Engineer: The target is a DinB-like domain-containing protein from unclassified Armatimonadota: MTEDIFEALSHSPRIVERMLRVFPTDRLDDKIPVADFSPRQAVAMLADAEQVILDRIRAAHNKPGTIMEWYDAESRKDEHHFDDKNVFHEAEVFESRRQMTLAYLRGLSPADFDKEIQFTGREAFTIGEYLSLVLAHDIEFIGHLSTFLATEVATVS

The starting nanobody, numbered sequentially along its chain, is: QVQLQESGGGLVQPGGSLRLSCIASGRTSLIFLYGWFRQVPGKERTFVSGILTFYGSTYYVNSVKGRFTISRDRAKNTVYLQMNSLKPEDTAVYYCAAIDARGFYIYWGQGTQVTVSS

Folding the sequences together gives this model.
Amino acid sequence: MTEDIFEALSHSPRIVERMLRVFPTDRLDDKIPVADFSPRQAVAMLADAEQVILDRIRAAHNKPGTIMEWYDAESRKDEHHFDDKNVFHEAEVFESRRQMTLAYLRGLSPADFDKEIQFTGREAFTIGEYLSLVLAHDIEFIGHLSTFLATEVATVS
Amino acid sequence: QVQLQESGGGLVQPGGSLRLSCIASGRTSLIFLYGWFRQVPGKERTFVSGILTFYGSTYYVNSVKGRFTISRDRAKNTVYLQMNSLKPEDTAVYYCAAIDARGFYIYWGQGTQVTVSS
Repeated sequence: MTEDIFEALSHSPRIVERMLRVFPTDRLDDKIPVADFSPRQAVAMLADAEQVILDRIRAAHNKPGTIMEWYDAESRKDEHHFDDKNVFHEAEVFESRRQMTLAYLRGLSPADFDKEIQFTGREAFTIGEYLSLVLAHDIEFIGHLSTFLATEVATVS
Repeated sequence: QVQLQESGGGLVQPGGSLRLSCIASGRTSLIFLYGWFRQVPGKERTFVSGILTFYGSTYYVNSVKGRFTISRDRAKNTVYLQMNSLKPEDTAVYYCAAIDARGFYIYWGQGTQVTVSS
């Protein structure tokens, strides 16, 4: 059953948006203590990565055997101007793109999730396995933002 | 599908140091978190430290911050826990864990005893 993972994936943008509503806006460019990026960069990375994720899934579905490059946020950061983004707009972009990803996934048959998605220098995944990694990646970023909020609330109040 | 082999436990005096190692083998490509947990007899396993595989972010329970360091050698597929300034309260069986992105299934090592006693 793939509906549980689709529901989980649908929640990630909403959680991010809610966290941003209470985020200290003057700290959006400060480095997250446990990571090498700021809250602005984190949200920009989520929005940018989502477009790449959908493109990867489409390629695997439509051209089985295609070998693709793994998403590299560091190499994309300057080209896509992460530091110049409006973070609230990027959260909306992430939500909109995730909805497009979910719409595409819901159009696939159950057997399509067993198709391979391949990356240079990595073991092949199924599309279903790749979605599990996408969710784990979401959870990592939400965890970083959550840790930052917990630290800032404790020190400010 | 994933096997974890731990080493490095032992008996040490308070203030001493130990380095635990955990070699991961099998299908590790879906592992997103490696961690160390510890268990005192009669109690639940508790989190000690973790390292995420996407970007290498590290986490520690407050009682070990500044004393313990988790690290990973990707080439050797090995996770380390450097334990410094050991206290009697650190006495426990230490378990390596690997968390698979699929349903967040947890693979466990066999455990290694750490005893801090004078």

Analyst: Every structure and outcome here is a computed prediction, with no lab measurement behind it.

Engineer: Is Y55→S/S57→N, in the binder's CDR2, harmful or helpful to the complex?

Analyst: Harmful, the prediction says. Binder Y55 rests against target M45, H137 and F141 and hydrogen-bonds to H137, while binder S57 hydrogen-bonds to target H144 and the V34 backbone. The variant has no reliable pose. Losing the ring may be costly, but the two swaps can't be separated.

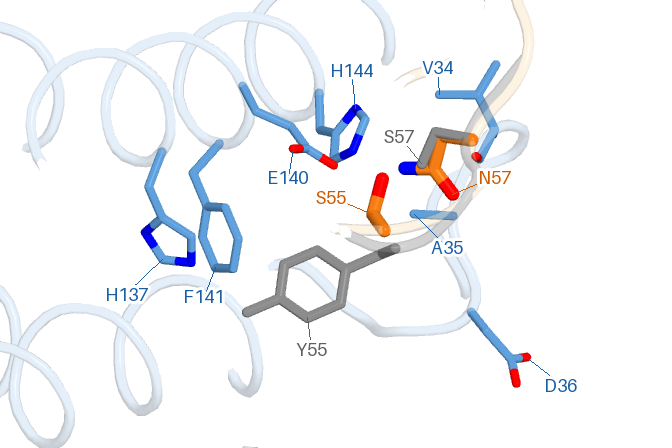
Y55→S/S57→N is overlaid near target V34, H137, F141 and H144, with old side chains gray, new ones orange and target residues blue. In every panel, a dashed line is a polar contact in that particular model; the text follows the consensus of the predictions, so the two can differ.

Engineer: With Y55→F alone, is binding tightened or loosened?

Analyst: Loosened, by the look of the prediction, which can't place the variant confidently. Phenylalanine keeps the ring and drops the hydroxyl, so the hydrogen bond to target H137 probably matters in the starting pose.

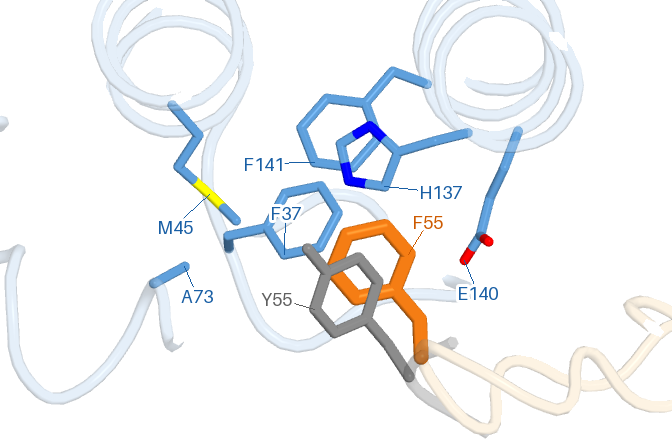
Y55→F is overlaid beside target M45, H137 and F141.

Engineer: Tell me what L52→N/R102→W does to affinity.

Analyst: It lowers predicted affinity. Binder L52, in CDR2, touches target E140, and binder R102, in CDR3, forms a salt bridge with target E129. Tryptophan can't supply that charge and asparagine offers less nonpolar surface, but without a dependable pose, either could be responsible.

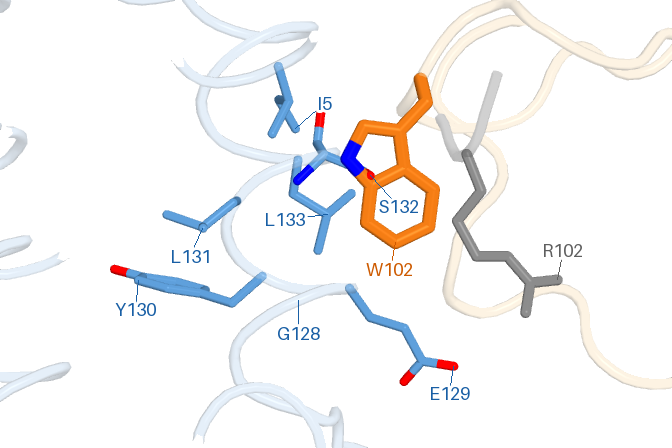
R102→W is overlaid near target E129, S132 and L133.

Engineer: For binding, is Y55→W an upgrade or a downgrade?

Analyst: A predicted downgrade, with no trustworthy placement. The larger indole may fail to reproduce tyrosine's fit against target M45 and F141, or its hydrogen bond to H137. Aromatic character alone seems insufficient.

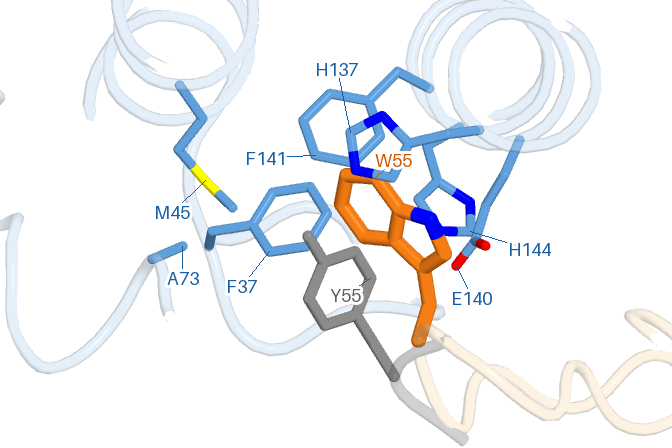
Y55→W is superimposed among target F37, M45, H137 and F141.

Engineer: Would ordering R27→D/A101→M give me a better binder than I have now?

Analyst: No, a worse one is expected. Binder R27, in CDR1, forms salt bridges with target E123 and E129 and hydrogen-bonds to the A124 backbone. Binder A101, in CDR3, sits against target S132 and L133. Aspartate could repel the glutamates, or methionine could crowd the helix, but the variant's pose is too uncertain to tell.

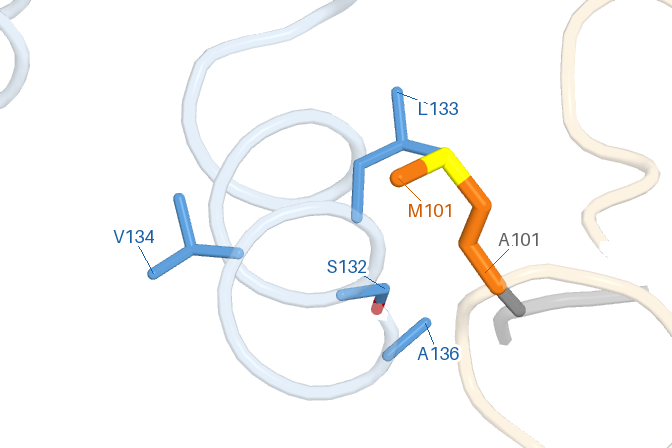
A101→M is overlaid beside target S132, L133 and A136.

Engineer: Will L30→I/Y55→L let the binder engage the target more strongly?

Analyst: No, less strongly in the prediction, and no clear pose emerges. Binder L30, in CDR1, lies against target F125, E129 and L133. Isoleucine changes its branching, while leucine at binder position 55 removes both ring and hydroxyl. This round isolates neither effect.

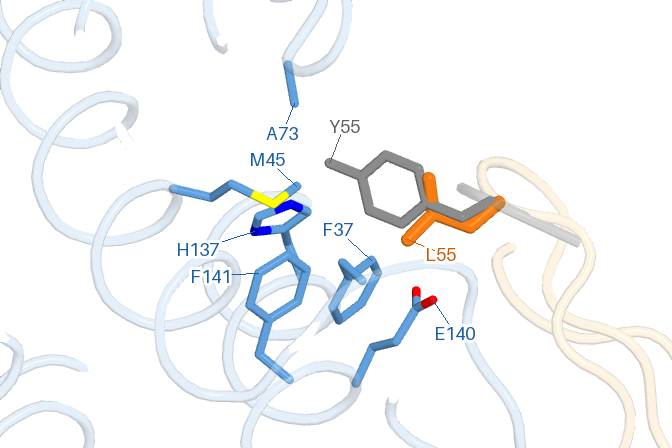
Y55→L is overlaid near target M45, H137 and F141.

Engineer: Is S57→Q harmful or helpful to the complex?

Analyst: Harmful, as modelled, and the binder's placement becomes doubtful. Glutamine is still polar, but its longer reach may not recreate serine's hydrogen bonds to target V34 and H144. The starting sequence remains the best design so far.

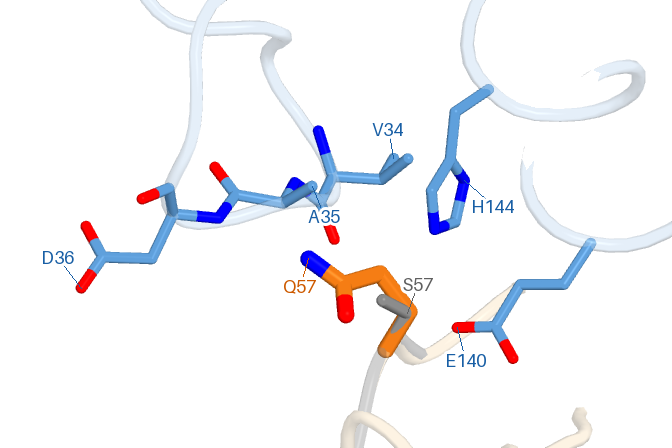
S57→Q is superimposed beside target V34, D36 and H144.

Engineer: With Y55→H/Y59→N, is binding tightened or loosened?

Analyst: Loosened, going by the prediction. Binder Y59, also in CDR2, leans on target V34 and H144 and hydrogen-bonds to H144. Both replacements can form hydrogen bonds, but they are shorter than tyrosine and offer less surface for packing. That may be the cost, although the variant has no settled pose to confirm it or to show which swap matters more.

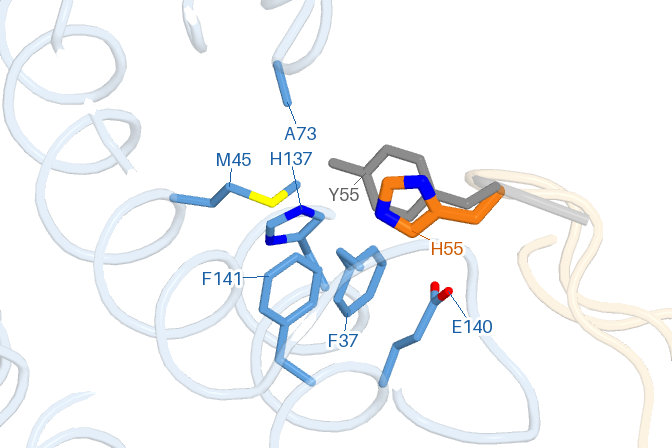
Y55→H is overlaid near target M45, H137 and F141.

Engineer: Tell me what F54→L/S57→L, both in CDR2, does to affinity.

Analyst: It greatly raises predicted affinity, and the pose shifts. Binder F54 lies against target L133, A136, H137 and E140, whereas L54 meets Y130, L133, V134 and H137, with a backbone hydrogen bond to H137. Binder L57 trades serine's hydrogen bonds for contact with target F37, A73 and F141.

Elsewhere, binder S29 gains a hydrogen bond to target E129, and binder F32 and L52 reach target H137, while binder R27 loses its salt bridges and hydrogen bond. Better nonpolar packing plausibly outweighs those losses, though neither swap can take the credit alone. Both carry forward in the best design so far.

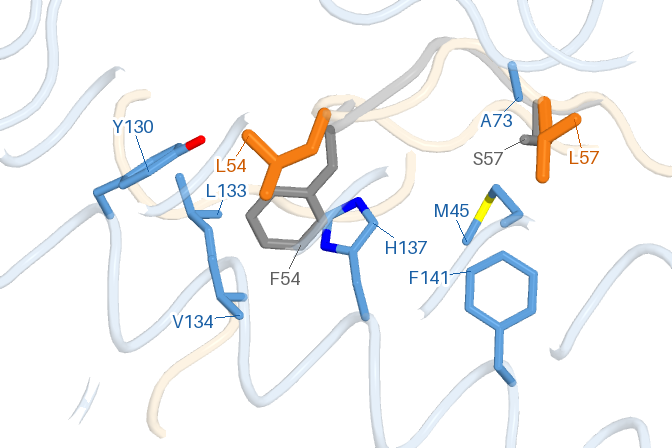
F54→L/S57→L is shown near target A73, Y130, V134, H137 and F141, with the old binder laid onto the new pose.

Engineer: For binding, is the L54→I/Y55→L variant an upgrade or a downgrade?

Analyst: A large downgrade, as computed. In the shifted pose, binder Y55 nestles among target M45, A49, Y71, H137 and F141, and its backbone hydrogen-bonds to the backbone of target A73. Leucine may be unable to fill the space of that flat ring, while isoleucine could disturb the fit of binder position 54 next door. The variant can't be placed reliably, so both remain inferences.

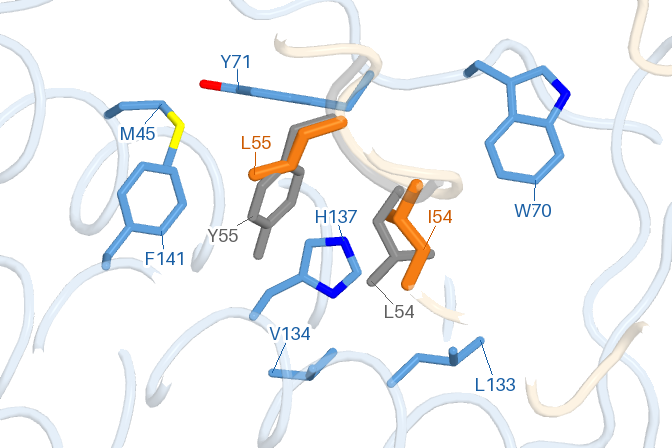
L54→I/Y55→L is overlaid near target M45, Y71, L133, H137 and F141.

Engineer: Would ordering Y55→H by itself give me a better binder?

Analyst: No, a far worse one is predicted, with no convincing pose. Histidine keeps a flat ring, but a smaller and more polar one. It probably suits the largely nonpolar surroundings of target M45, A49 and F141 less well than tyrosine does.

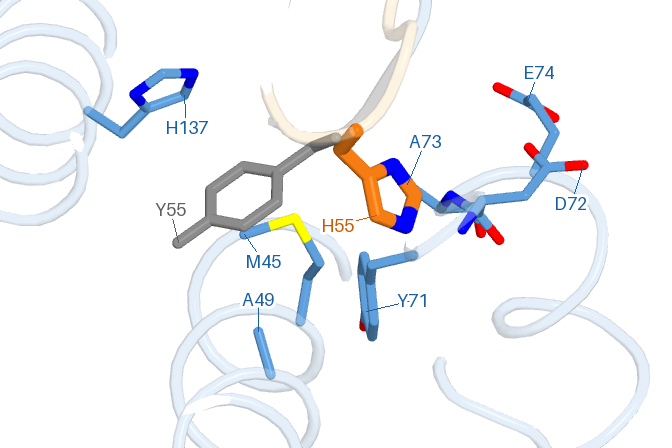
Y55→H is superimposed among target M45, A49, Y71 and H137.

Engineer: Will L54→W/Y55→A let the binder engage the target more strongly?

Analyst: No, far less strongly, as modelled. The pair moves the bulk one position along CDR2. Tryptophan may crowd the target helix around L133 and H137, while alanine would leave most of the tyrosine's space empty. With the placement uncertain, I can't divide the loss between them.

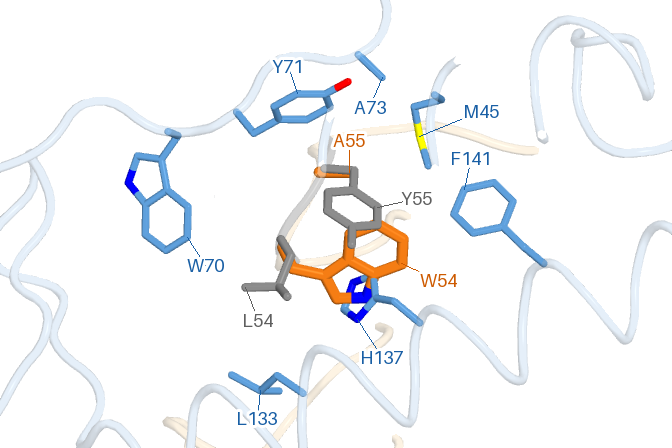
L54→W/Y55→A is overlaid near target M45, W70, L133, H137 and F141.

Engineer: Is L54→I on its own harmful or helpful to the complex?

Analyst: Very harmful in the prediction, which no longer finds a dependable pose. Isoleucine matches leucine in size and is just as nonpolar, but it branches closer to the backbone. That suggests the fit against target Y130, L133, V134 and H137 depends on shape. This swap alone could also account for the drop with L54→I/Y55→L, so that round says little about leucine at binder position 55.

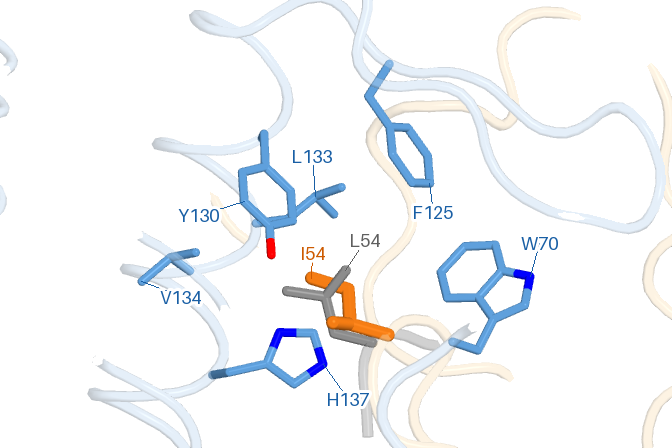
L54→I is overlaid beside target Y130, L133, V134 and H137.

Engineer: With T53→V, in CDR2, is binding tightened or loosened?

Analyst: Tightened, by the look of the prediction. Binder T53 only grazes target W70, L133 and H137, and V53 makes similarly light contact with W70, E123, F125 and H137. Binder S29 also stops resting against target F125. Valine replaces threonine's hydroxyl with a methyl group, which may suit the aromatic neighbours, but the contacts don't clearly explain the gain. V53 joins L54 and L57 in the best design so far.

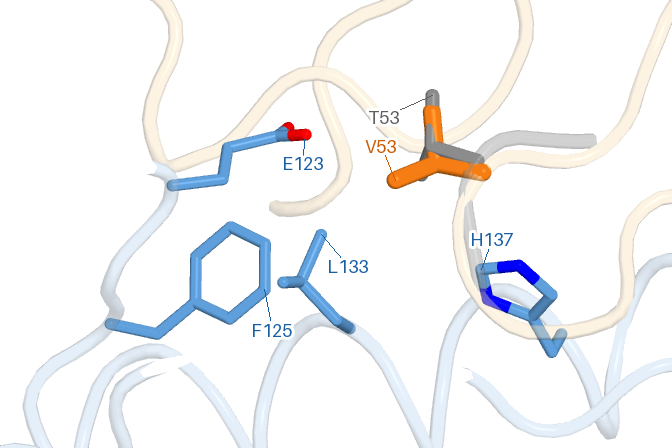
T53→V is shown near target E123, F125, L133 and H137.

Engineer: Tell me what Y55→F does to affinity in this design.

Analyst: It leaves predicted affinity about unchanged. Binder F55 keeps the contacts with target A49, Y71, H137 and F141, along with the backbone hydrogen bond to A73. It loses target M45, which binder L57 picks up, and binder L52 loses target F141.

The same swap is unfavorable in the starting design, where binder Y55 hydrogen-bonds to target H137. That bond is absent from the shifted pose, which may be why the hydroxyl is now dispensable. With nothing gained, Y55 stays.

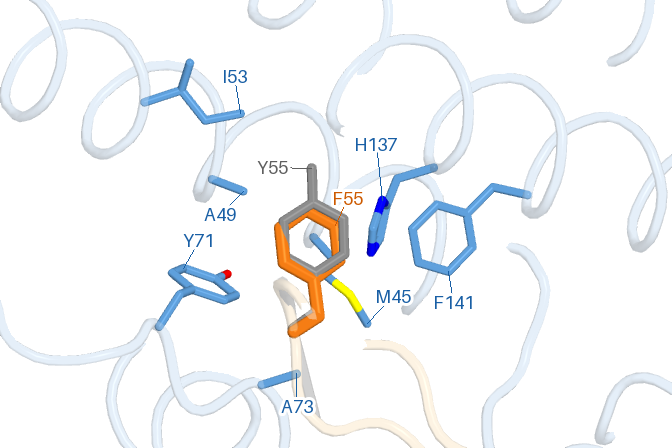
Y55→F is shown among target M45, A49, Y71, A73, H137 and F141.

Engineer: For binding, is Y105→R, in CDR3, an upgrade or a downgrade?

Analyst: Neither; it is predicted to be a sideways move. Neither tyrosine nor arginine at this binder position keeps a consistent contact with the target, so the added charge presumably has no partner there. The swap isn't kept.

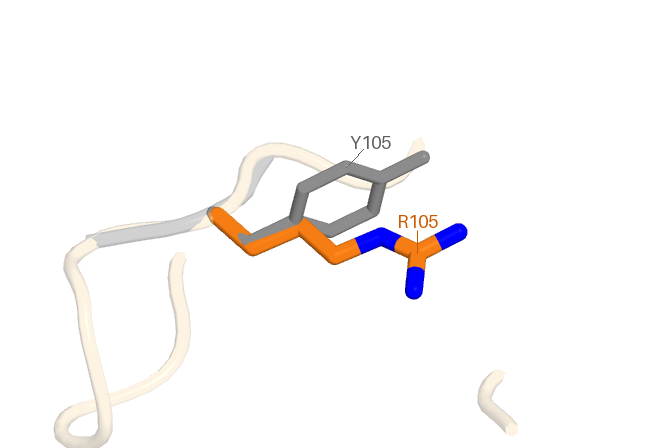
Y105→R is shown with no target residue close enough to draw.

Engineer: Would ordering L52→A give me a better binder than I have now?

Analyst: No, an equivalent one is expected. Binder L52 lies against target H137 and F141, whereas A52 just brushes H137 and E140. Meanwhile, binder F32 gains contact with target E140, binder V53 with target W70, and binder L57 with target M45. Those neighbours may make up for the smaller side chain. The best design so far keeps L52.

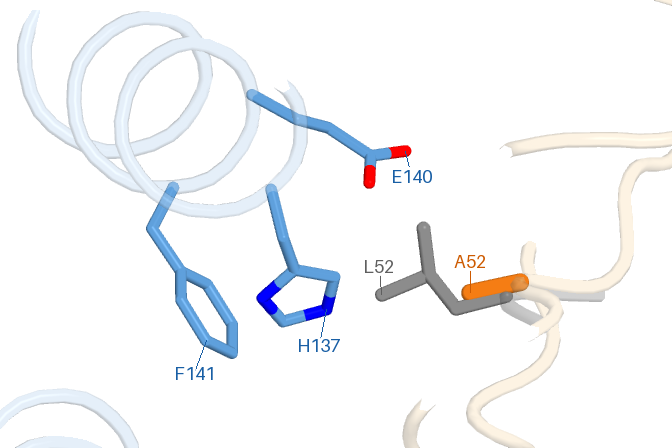
L52→A is shown beside target H137, E140 and F141.

Engineer: Will L33→G/F104→D let the binder engage the target more strongly?

Analyst: No, far less strongly, the prediction says. Binder L33, in CDR1, hardly reaches target E140, while binder F104, in CDR3, covers target A136 and I139. Aspartate would put a charge against that nonpolar patch, and glycine could make CDR1 more flexible. The variant has no reliable pose, and either swap could be responsible, so neither carries forward.

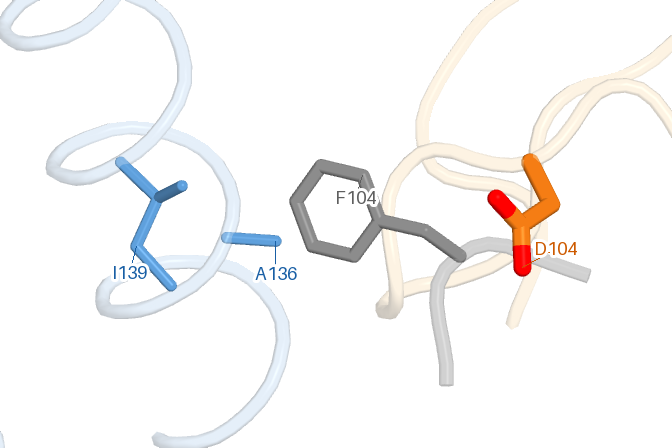
F104→D is overlaid beside target A136 and I139.

Engineer: Which design is the best overall?

Analyst: The one carrying T53→V/F54→L/S57→L, which is predicted to bind far better than the start and has a confidently modelled interface. Its sequence is: QVQLQESGGGLVQPGGSLRLSCIASGRTSLIFLYGWFRQVPGKERTFVSGILVLYGLTYYVNSVKGRFTISRDRAKNTVYLQMNSLKPEDTAVYYCAAIDARGFYIYWGQGTQVTVSS

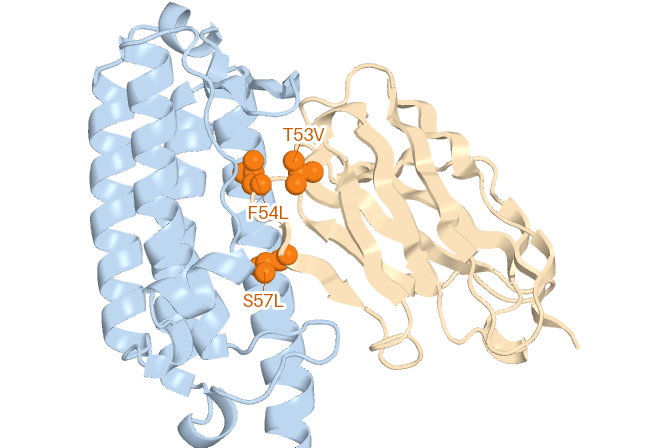
The whole final complex is shown with the target pale blue, the binder pale orange and the side chains of T53→V/F54→L/S57→L as orange spheres.

Engineer: What does this target want from a binder?

Analyst: The predictions favor a closely fitted, largely nonpolar CDR2 against the target helix that carries L133, H137 and F141. On the binder, that means leucine at 54, a six-membered aromatic ring at 55, and leucine at 57 reaching target F37, A73 and F141, though the two leucines are introduced only as a pair. Valine is preferred over threonine at 53, and 52 tolerates either leucine or alanine.

Around that core, binder Y59 hydrogen-bonds to target E140 and H144, and binder S29 to target E129. Binder F32, A101 and F104 add packing along the helix, and the framework residues R72 and R74 form salt bridges with target E123. None of these is swapped alone, so their importance is inferred from the modelled contacts.

The predictions disfavor isoleucine at binder position 54 and histidine at 55, as well as tryptophan at 55 or glutamine at 57 in the starting pose. They also go strongly against the pairs L54→W/Y55→A and L33→G/F104→D. At the centre of this interface, a side chain seems to need a matching shape as well as nonpolar character.